# A three-part binding site on an archaeal UPF0146 protein

## The site and the starting interface

A small helical binder that must sit on a surface both greasy and charged faces two demands at once. Its apolar side chains need apolar partners, and every charge or polar group it brings close needs something that answers it. The surface studied here belongs to UPF0146 protein DRN68_04760 from Nitrososphaerota, of which the chain below may be a single domain. The binder was an 82-residue minibinder. All structures and binding outcomes described here were computed, not measured in any experiment.

Target sequence: MRRRESLSGLQNLNKPPKYFLEIAELIANLYPNAEKIVEIGVGSAPWTLLNLRKLLPKTILLAIDTDQDSIMRLRELGLNAEVDDITNPRIELYQESSLIYSIRPPMELINPMARVAEKVGADALILPLSEDSYLYEFKSPWSRVNHPSLLAFILRHG

Starting binder sequence: SIPAYIRRRALEAREKYGEEGFIIITIAANQVLDIVKEGRDELLGQVIQQAREKIEDERFKRDAEEALREVYEEVKRRLAAQ

Predicted structure:
């Protein structure tokens, strides 16, 4: 958990399959007609994207991570995946996105995600590590998503 | 190479259990590589349990656990030889 420069995906080993399925279902319900959805910091655990591929078969799905090895592994699974650092983004990767989301990201990614989402006209969705860890980062204009079991915050463009 | 070894084990899983086998073993075996490279070998049980939780077929669960323990030993061996 402690290293800040690695997005290995080991942080999500304690989460059951239902967690990733519920995230995918939430996204599909909120964005049933999305043209493109981007996950930031996918790492080695692409379960939400794999579920989304089934739920939204016409939606372009893109995985973003800074780690080249992770991106190559994601491509082997048939996912669109690109190396990028959203703190210094190749903005064209995010064009036409309805949603940019991240699951339990480092706190440092929250503001960069919001900036990129605003720039390209996308919403941003973040599922934080814990409510207490992120409360001061998710003040207005972020809103808490009303969901029975998921802790998630959304920033709507516009 | 370790990536080629992992790919071969994922392809073996595809032959036996279809695309689900390929996906599960690809993800889990690379997680095994990651925990070994990071010196977090104590997490092997969690990697295996997460993979098993995505499988319904009991035979596949057992085969996946066996495969992942074999991947662990082989990855440890190869990284130690560097």
């Amino acid at each position: 958990m402690r290293r800040r420069e690695s997005l290995s995906g080991l942080q999500n080993l304690n989460k059951p399959p239902k967690y990733f399925l519920e995230i995918a279902e939430l996204i599909a319900n909120l964005y049933p007609n999305a043209e493109k959805i981007v996950e930031i910091g996918v790492g080695s655990a692409p379960w939400t994207l794999l579920n989304l591929r089934k739920l939204l078969p016409k939606t372009i799905l893109l995985a973003i991570d800074t780690d080249q090895d992770s991106i190559m592994r994601l491509r082997e699974l048939g996912l669109n995946a690109e190396v990028d650092d959203i703190t210094n983004p190749r903005i064209e990767l995010y064009q036409e996105s309805s949603l940019i989301y991240s699951i339990r990201p480092p706190m440092e990614l929250i503001n960069p995600m919001a900036r990129v989402a605003e720039k390209v006209g996308a919403d941003a969705l973040i599922l934080p590590l814990s409510e207490d860890s992120y409360l001061y980062e998710f003040k207005s204009p972020w809103s808490r998503v009303n969901h029975p079991s998921l802790l998630a915050f959304i920033l709507r463009h516009g | 190479s370790i990536p080629a070894y992992i790919r071969r084990r994922a392809l073996e899983a595809r032959e036996k259990y279809g695309e689900e086998g390929f996906i599960i073993i690809t993800i889990a075996a690379n997680q095994v590589l990651d925990i070994v490279k990071e010196g977090r070998d104590e997490l092997l049980g969690q990697v295996i349990q997460q993979a098993r939780e995505k499988i319904e077929d009991e035979r596949f669960k057992r085969d996946a656990e066996e495969a992942l323990r074999e991947v662990y030993e082989e990855v440890k061996r190869r990284l130690a030889a560097q």

Three stretches of the target form the site. The first runs from G9 to F20 and offers L10, L13, P17 and F20, with K15 among them. The second is the loop S44 to P46, leading into a helix that carries W47 and L50. The third is a helix presenting R73, E76 and L77. In the starting model, helix 2 of the binder covered the second and third stretches and reached L10, while helix 3 lay along L13 to P17 and touched W47.

## Helix 2 against L77, R73 and W47

The first variant, F22Y/N30E, altered two positions on helix 2. F22 packed against the target's L77, and N30 both hydrogen-bonded to and packed against the target's R73. The double variant ranked far lower than the starting design, which remained the parent. The model did not settle on a reliable placement, so there are no new contacts to compare. Tyrosine would bring a polar hydroxyl towards apolar L77, which may have cost something, but the two mutations cannot be separated here.

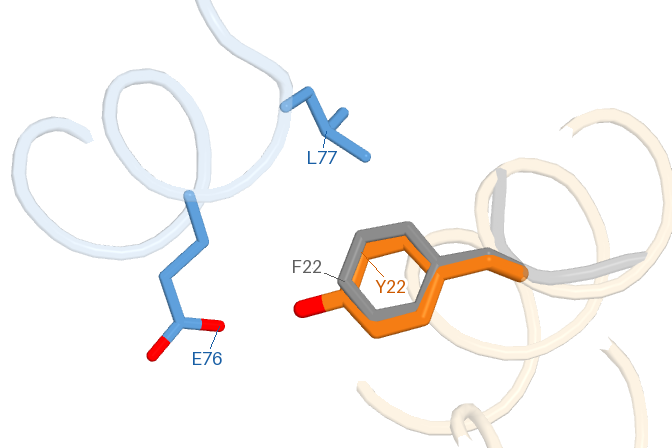
F22Y, with the old side chain in gray, the new one in orange and the target's E76 and L77 in blue, laid onto the earlier design's pose. Here and below, any dashes link polar atoms that lie close in one sampled model; the text goes by what most predictions agree on, which may be fewer bonds.

The next variant was D34H. In the parent, D34 formed a salt bridge with the target's R73. The mutation was predicted to weaken binding severely, and the parent was kept. Again no dependable pose emerged. The likely reason is charge: histidine cannot supply the negative charge that aspartate offered to R73.

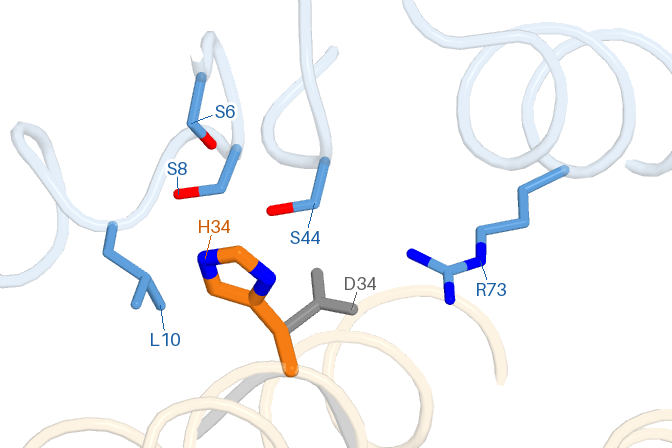
D34H laid onto the earlier design's pose, with target residues L10, S44 and R73 among those drawn.

I27S followed. I27 was the most widely connected apolar residue on helix 2, touching P46, W47 and L77 of the target. The variant came out far behind in the prediction, leaving the parent unchanged, and its placement was too uncertain for contacts to be read. Serine is smaller and polar, so it probably could not replace the apolar surface that isoleucine gave to these three residues.

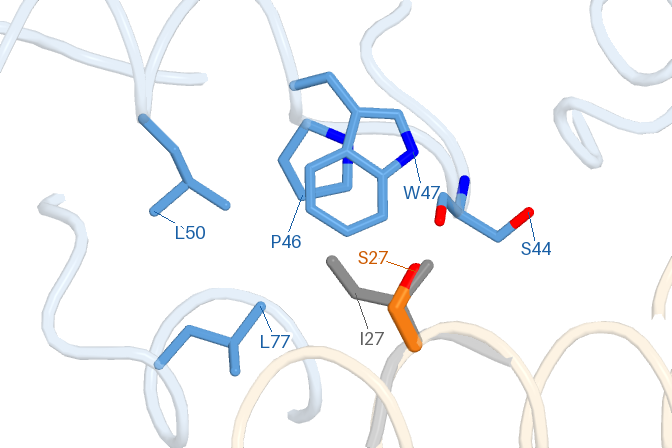
I27S laid onto the earlier design's pose, with the target's P46, W47 and L77 among the residues drawn.

## Helix 3 along L13 and K15

Attention then moved to helix 3 with the variant L43K/Q50R. L43 packed against the target's L13, and the side chain of Q50 hydrogen-bonded to the backbone of K15. The modelled interface deteriorated sharply, and neither mutation was carried forward. No trustworthy arrangement of the two chains was obtained. Both mutations add positive charge to a region that already holds the target's K15, and L43K also gives up an apolar side chain facing L13. Either could have contributed; the pair does not reveal which mattered more.

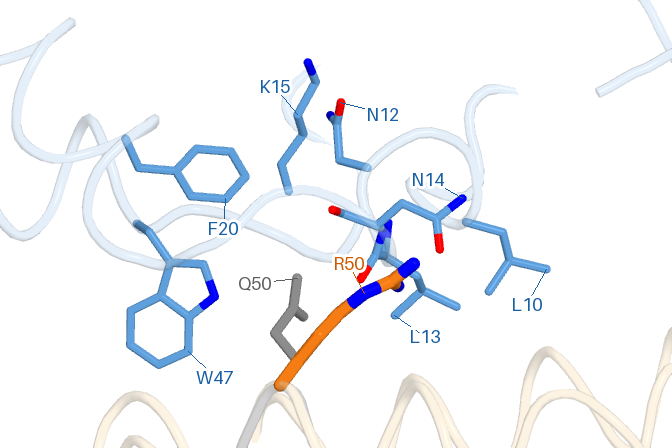
Q50R laid onto the earlier design's pose, with the target's N12, L13 and K15 among the residues drawn.

## W47 between the two binder helices

In the variant I23W, the residue exchanged was an isoleucine on helix 2 that packed against the target's L77. Tryptophan was predicted to diminish binding by a wide margin, and I23 stayed in the parent. The model could not place this variant with confidence either. Since tryptophan is also largely apolar, its much greater size is the more plausible problem.

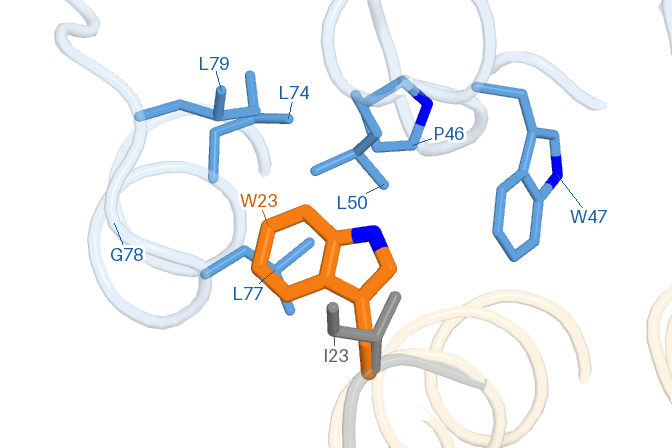
I23W laid onto the earlier design's pose, with the target's W47, L50 and L77 among the residues drawn.

K54H changed a helix 3 residue that lay against P17 and W47 of the target. The variant ranked level with the parent, which was retained. H54 still packed against W47 but no longer touched P17. Around it, I23 gained contact with L50, I24 gained contact with W47, and E53 picked up a hydrogen bond to the backbone of K18, while Q50 lost its bond to the backbone of K15. Gains and losses may simply have offset one another.

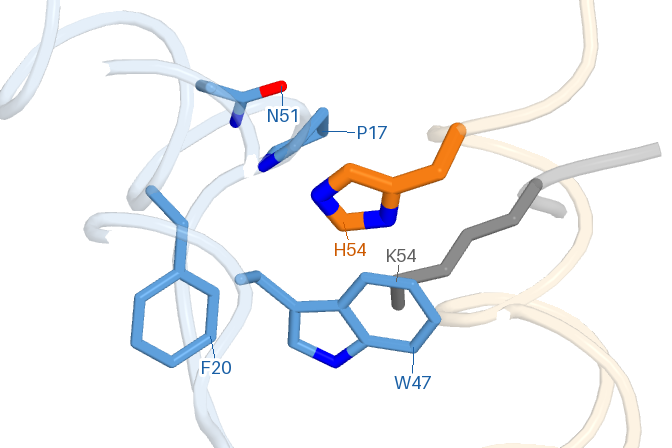
K54H beside the target's P17, F20, W47 and N51.

## Helix 2 at R73 and L77 again

N30E was now examined alone, with N30 still hydrogen-bonded to and packed against R73 in the parent. It ranked far lower, so N30 was kept. This shows that the glutamate was enough by itself to produce a large predicted loss, whatever F22Y had added in the earlier pair. Charge alone would have suggested attraction between glutamate and R73. Because the model gave no dependable placement, the contacts offer no explanation.

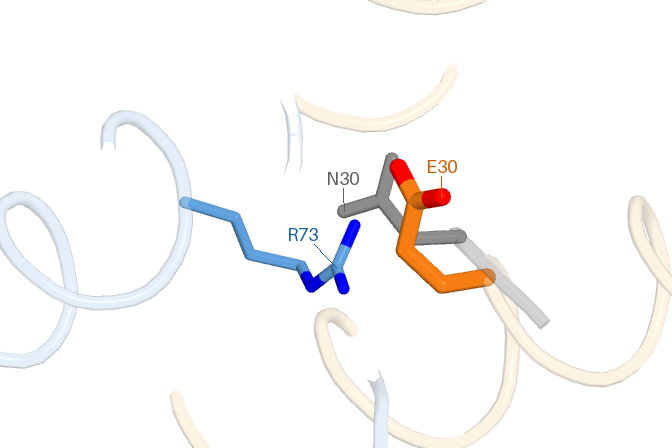
N30E beside the target's R73.

F22N also revisited a position on its own. The parent's phenylalanine packed against L77. Asparagine was predicted to weaken binding, plainly though less drastically than several earlier mutations, and was not adopted. N22 made no lasting contact with the target, and a new contact between I27 and A45 did not compensate. A polar side chain is probably a poor partner for apolar L77.

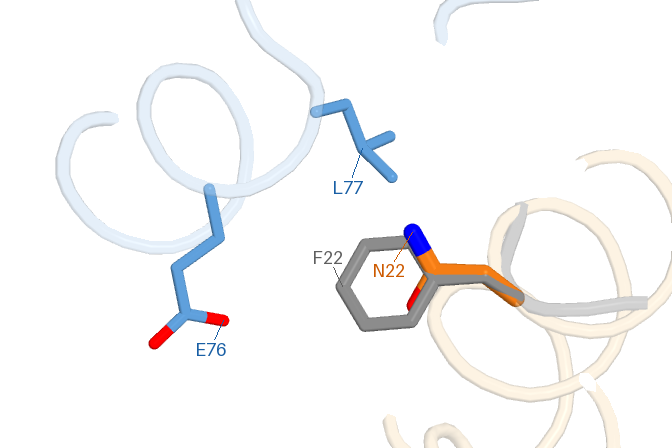
F22N beside the target's E76 and L77.

## From L10 to W47 along helix 2

E38Q replaced a glutamate that packed against the target's L10 near the end of helix 2. The prediction hardly moved, and the parent stood. Q38 packed against L10 just as E38 had. The two side chains are similar in size, and removing the charge apparently made little difference beside an apolar leucine.

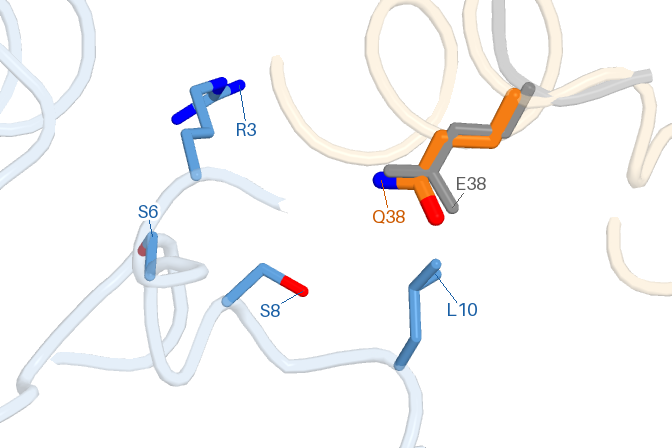
E38Q, with the target's L10 among the residues drawn.

I27L was a subtler change at a position seen before, where isoleucine met P46, W47 and L77. Even so, the variant came out far behind, and I27 was retained. L27 touched the same three target residues, but the hydrogen bond from Q50 to the backbone of K15 disappeared. Leucine matches isoleucine in size and polarity, so side-chain shape may be what counts here, though the contacts account for the size of the drop only in part.

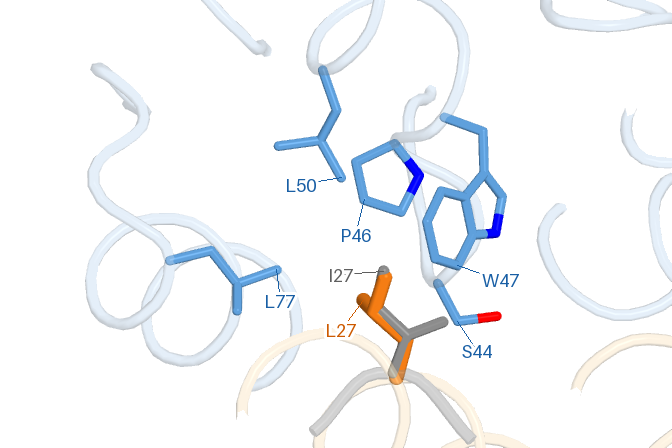
I27L, with the target's P46, W47 and L77 among the residues drawn.

The same kind of exchange was then made at I35L, where the parent's isoleucine packed against L10. This variant was predicted to boost binding, and it became the new parent. L35 kept the contact with L10; in addition, D34 now packed against L10 and I27 reached A45. Because the two side chains are equally apolar, the improvement probably reflects a better fit in shape.

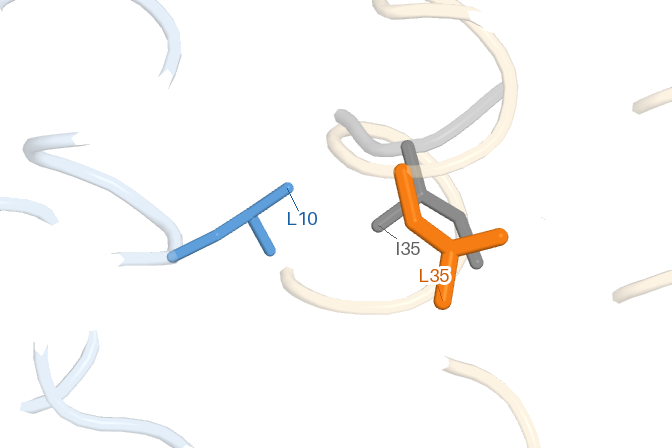
I35L beside the target's L10.

## The E76 and L77 edge

Working from the parent that now carried L35, T26I enlarged a threonine that packed against the target's L77. The variant ranked lower and was set aside. I26 only grazed E76 and L77, and the hydrogen bond from N30 to R73 was lost. More apolar surface might have been expected to suit L77, so the bulk of isoleucine is the likelier obstacle.

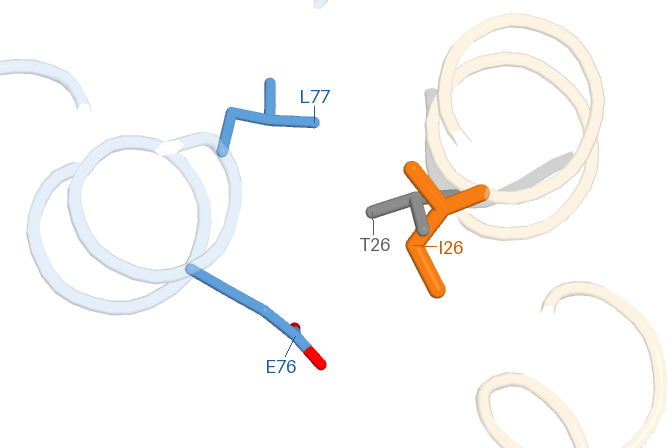
T26I beside the target's E76 and L77.

R7E lay on helix 1, where the parent's model showed R7 in a salt bridge with the target's E76. The mutation was predicted to diminish binding greatly, and R7 was kept. No secure pose was found. The simplest inference is repulsion, since the change sets a negative charge against the negative E76.

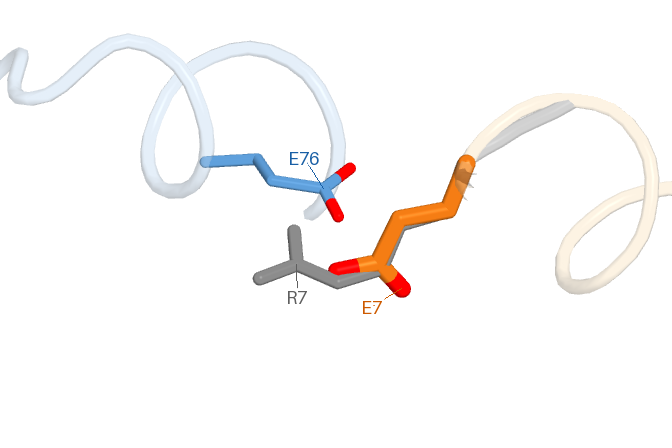
R7E laid onto the earlier design's pose, beside the target's E76.

## The turn after helix 2

E38A/R40L took in the end of helix 2 and the loop that follows. In the current parent, neither E38 nor R40 held a steady contact with the target. The modelled interface improved, and both mutations were carried forward. A38 still made no lasting contact, and L40 merely brushed L10. Replacing two charged side chains near apolar L10 may have helped, but such sparse contacts explain little, and the gain cannot be assigned to either mutation.

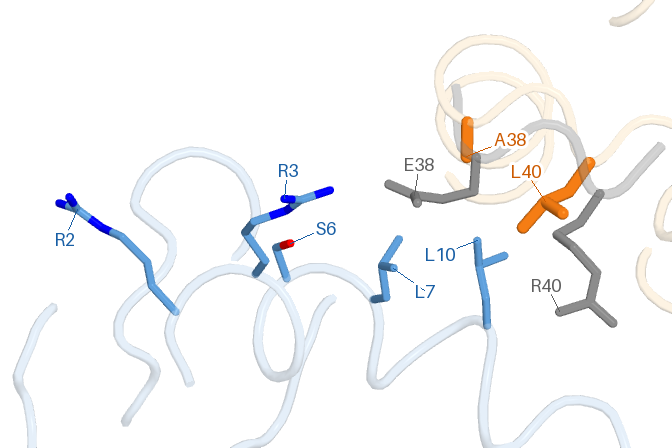
E38A and R40L, with the target's R3, L7 and L10 among the residues drawn.

## Helix 3 over P17 and W47

K54Y returned to the residue on helix 3 that packed against P17 and W47. The variant came out ahead in the prediction, and tyrosine entered the parent. Y54 touched the same two target residues as the lysine it replaced. An aromatic ring is probably a better match for proline and tryptophan than a flexible charged chain.

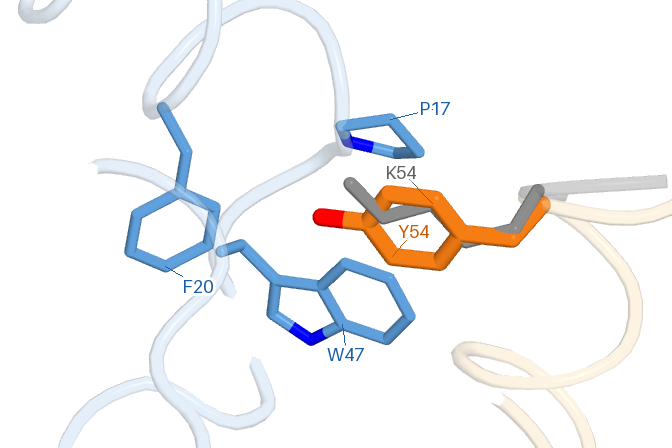
K54Y beside the target's P17, F20 and W47.

F22L/Y54F paired a change facing L77 with one at the new tyrosine, which lay against P17 and W47. The pair was predicted to weaken binding, and the parent kept both F22 and Y54. L22 made only slight contact with L77. F54 held P17 and W47 and added F20, while I24 gained W47, I23 lost W47 and I27 lost A45. The poorer contact at L22 is a reasonable suspect, but the effect of Y54F alone remains unknown.

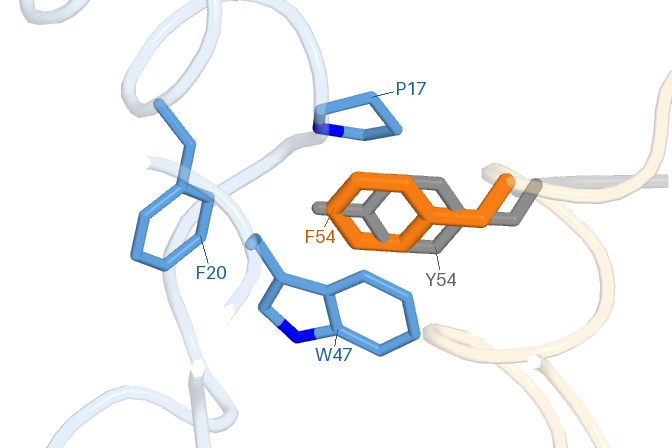
Y54F beside the target's P17, F20 and W47.

## Paired changes across the interface

D34E/Y54N combined the residue in the salt bridge with R73 and the tyrosine on P17 and W47. It ranked far lower than the parent, which was unchanged. E34 packed against L10 and no longer paired with R73, although its charge was the same; the longer side chain may not have suited the site. N54 kept W47 and hydrogen-bonded to the target's N51, but lost P17. The hydrogen bond from N30 to R73 also vanished. Contacts were lost at both positions, so the blame cannot be divided between them.

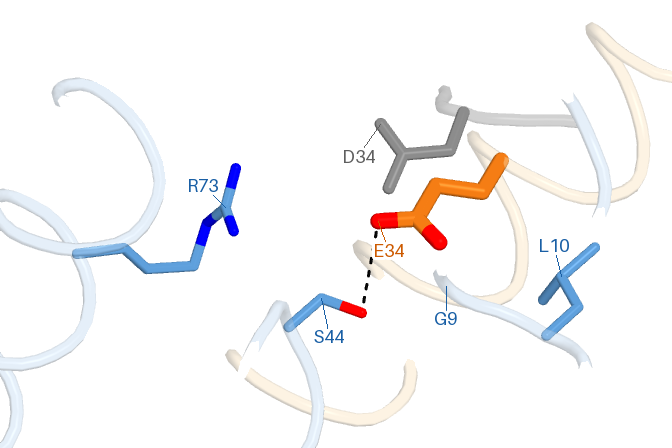
D34E beside the target's G9, L10, S44 and R73.

I23V/I27T trimmed two neighbouring isoleucines. I23 packed against W47 and L77, and I27 against A45, P46, W47 and L77. The modelled interface deteriorated severely, so both isoleucines stayed. V23 made only faint contact with W47, L50 and L77, and T27 kept P46 and W47 but lost A45 and L77. Q31 gained a hydrogen bond to the backbone of S44, whereas the binder's K37 came close to R73, a like charge. Reduced apolar surface is the probable common cause, though the two mutations were not separated.

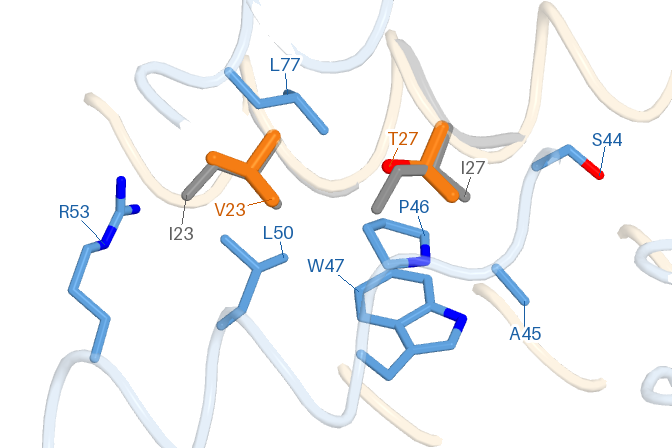
I23V and I27T, with the target's A45, P46, W47 and L77 among the residues drawn.

## N30 beside R73

N30I tested an apolar side chain where N30 hydrogen-bonded to and packed against R73. The variant was predicted to weaken binding strongly, and N30 was retained. I30 still packed against R73 but could not hydrogen-bond to it. I24 gained W47 as I23 lost it, and a salt bridge between R7 and E76 appeared without rescuing the prediction. The missing hydrogen bond is the likeliest reason.

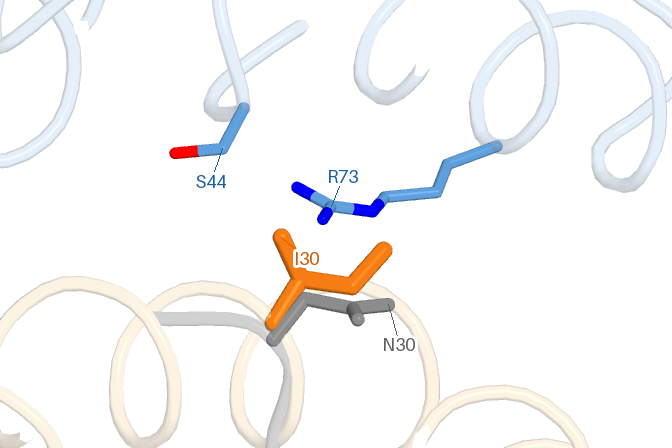
N30I beside the target's S44 and R73.

The best design overall was therefore the last parent, which differed from the starting binder by I35L, E38A, R40L and K54Y. It was predicted to bind far better than the start.

Final binder sequence: SIPAYIRRRALEAREKYGEEGFIIITIAANQVLDLVKAGLDELLGQVIQQAREYIEDERFKRDAEEALREVYEEVKRRLAAQ

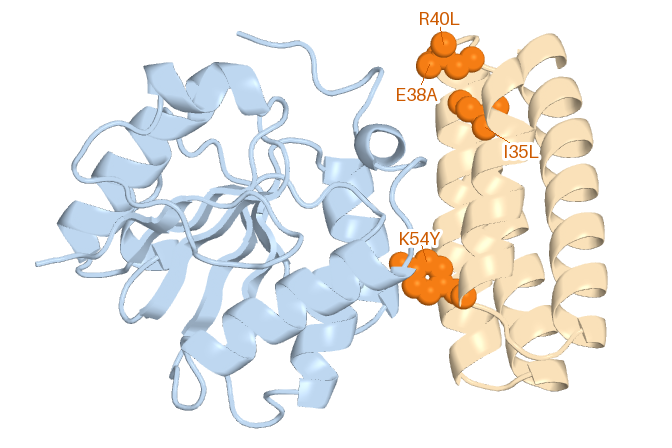
The whole final complex, with the target in pale blue, the binder in pale orange and the side chains that differ from the start shown as orange spheres.

## What this target wants from a binder

The predictions favor an apolar face on helix 2 that is closely matched to W47 and L77. At position 27, isoleucine was preferred: serine and leucine each brought a large predicted loss, and threonine fared badly in a pair. Position 23 also favored isoleucine, with tryptophan apparently too large and valine tried only alongside I27T. Position 22 favored phenylalanine; asparagine was worse alone, while tyrosine and leucine were seen only in losing pairs. At position 26, threonine was preferred to the bulkier isoleucine.

Facing R73, the predictions favor N30 and D34 together. Neither glutamate nor isoleucine could replace N30, and the poor showing of glutamate warns against choosing residues by charge alone. D34 should keep its negative charge and probably its short length, although glutamate was tested only with Y54N. Opposite E76, a negative residue at position 7 is best avoided.

Near L10, leucine at position 35 is favored, and A38 with L40 helped as a pair. Along L13 and K15, the predictions give no support to adding positive charge at positions 43 and 50, though those mutations were never separated. Over P17 and W47, tyrosine at position 54 was favored over lysine, while histidine merely matched lysine; phenylalanine and asparagine there remain unresolved, since each came with a second mutation.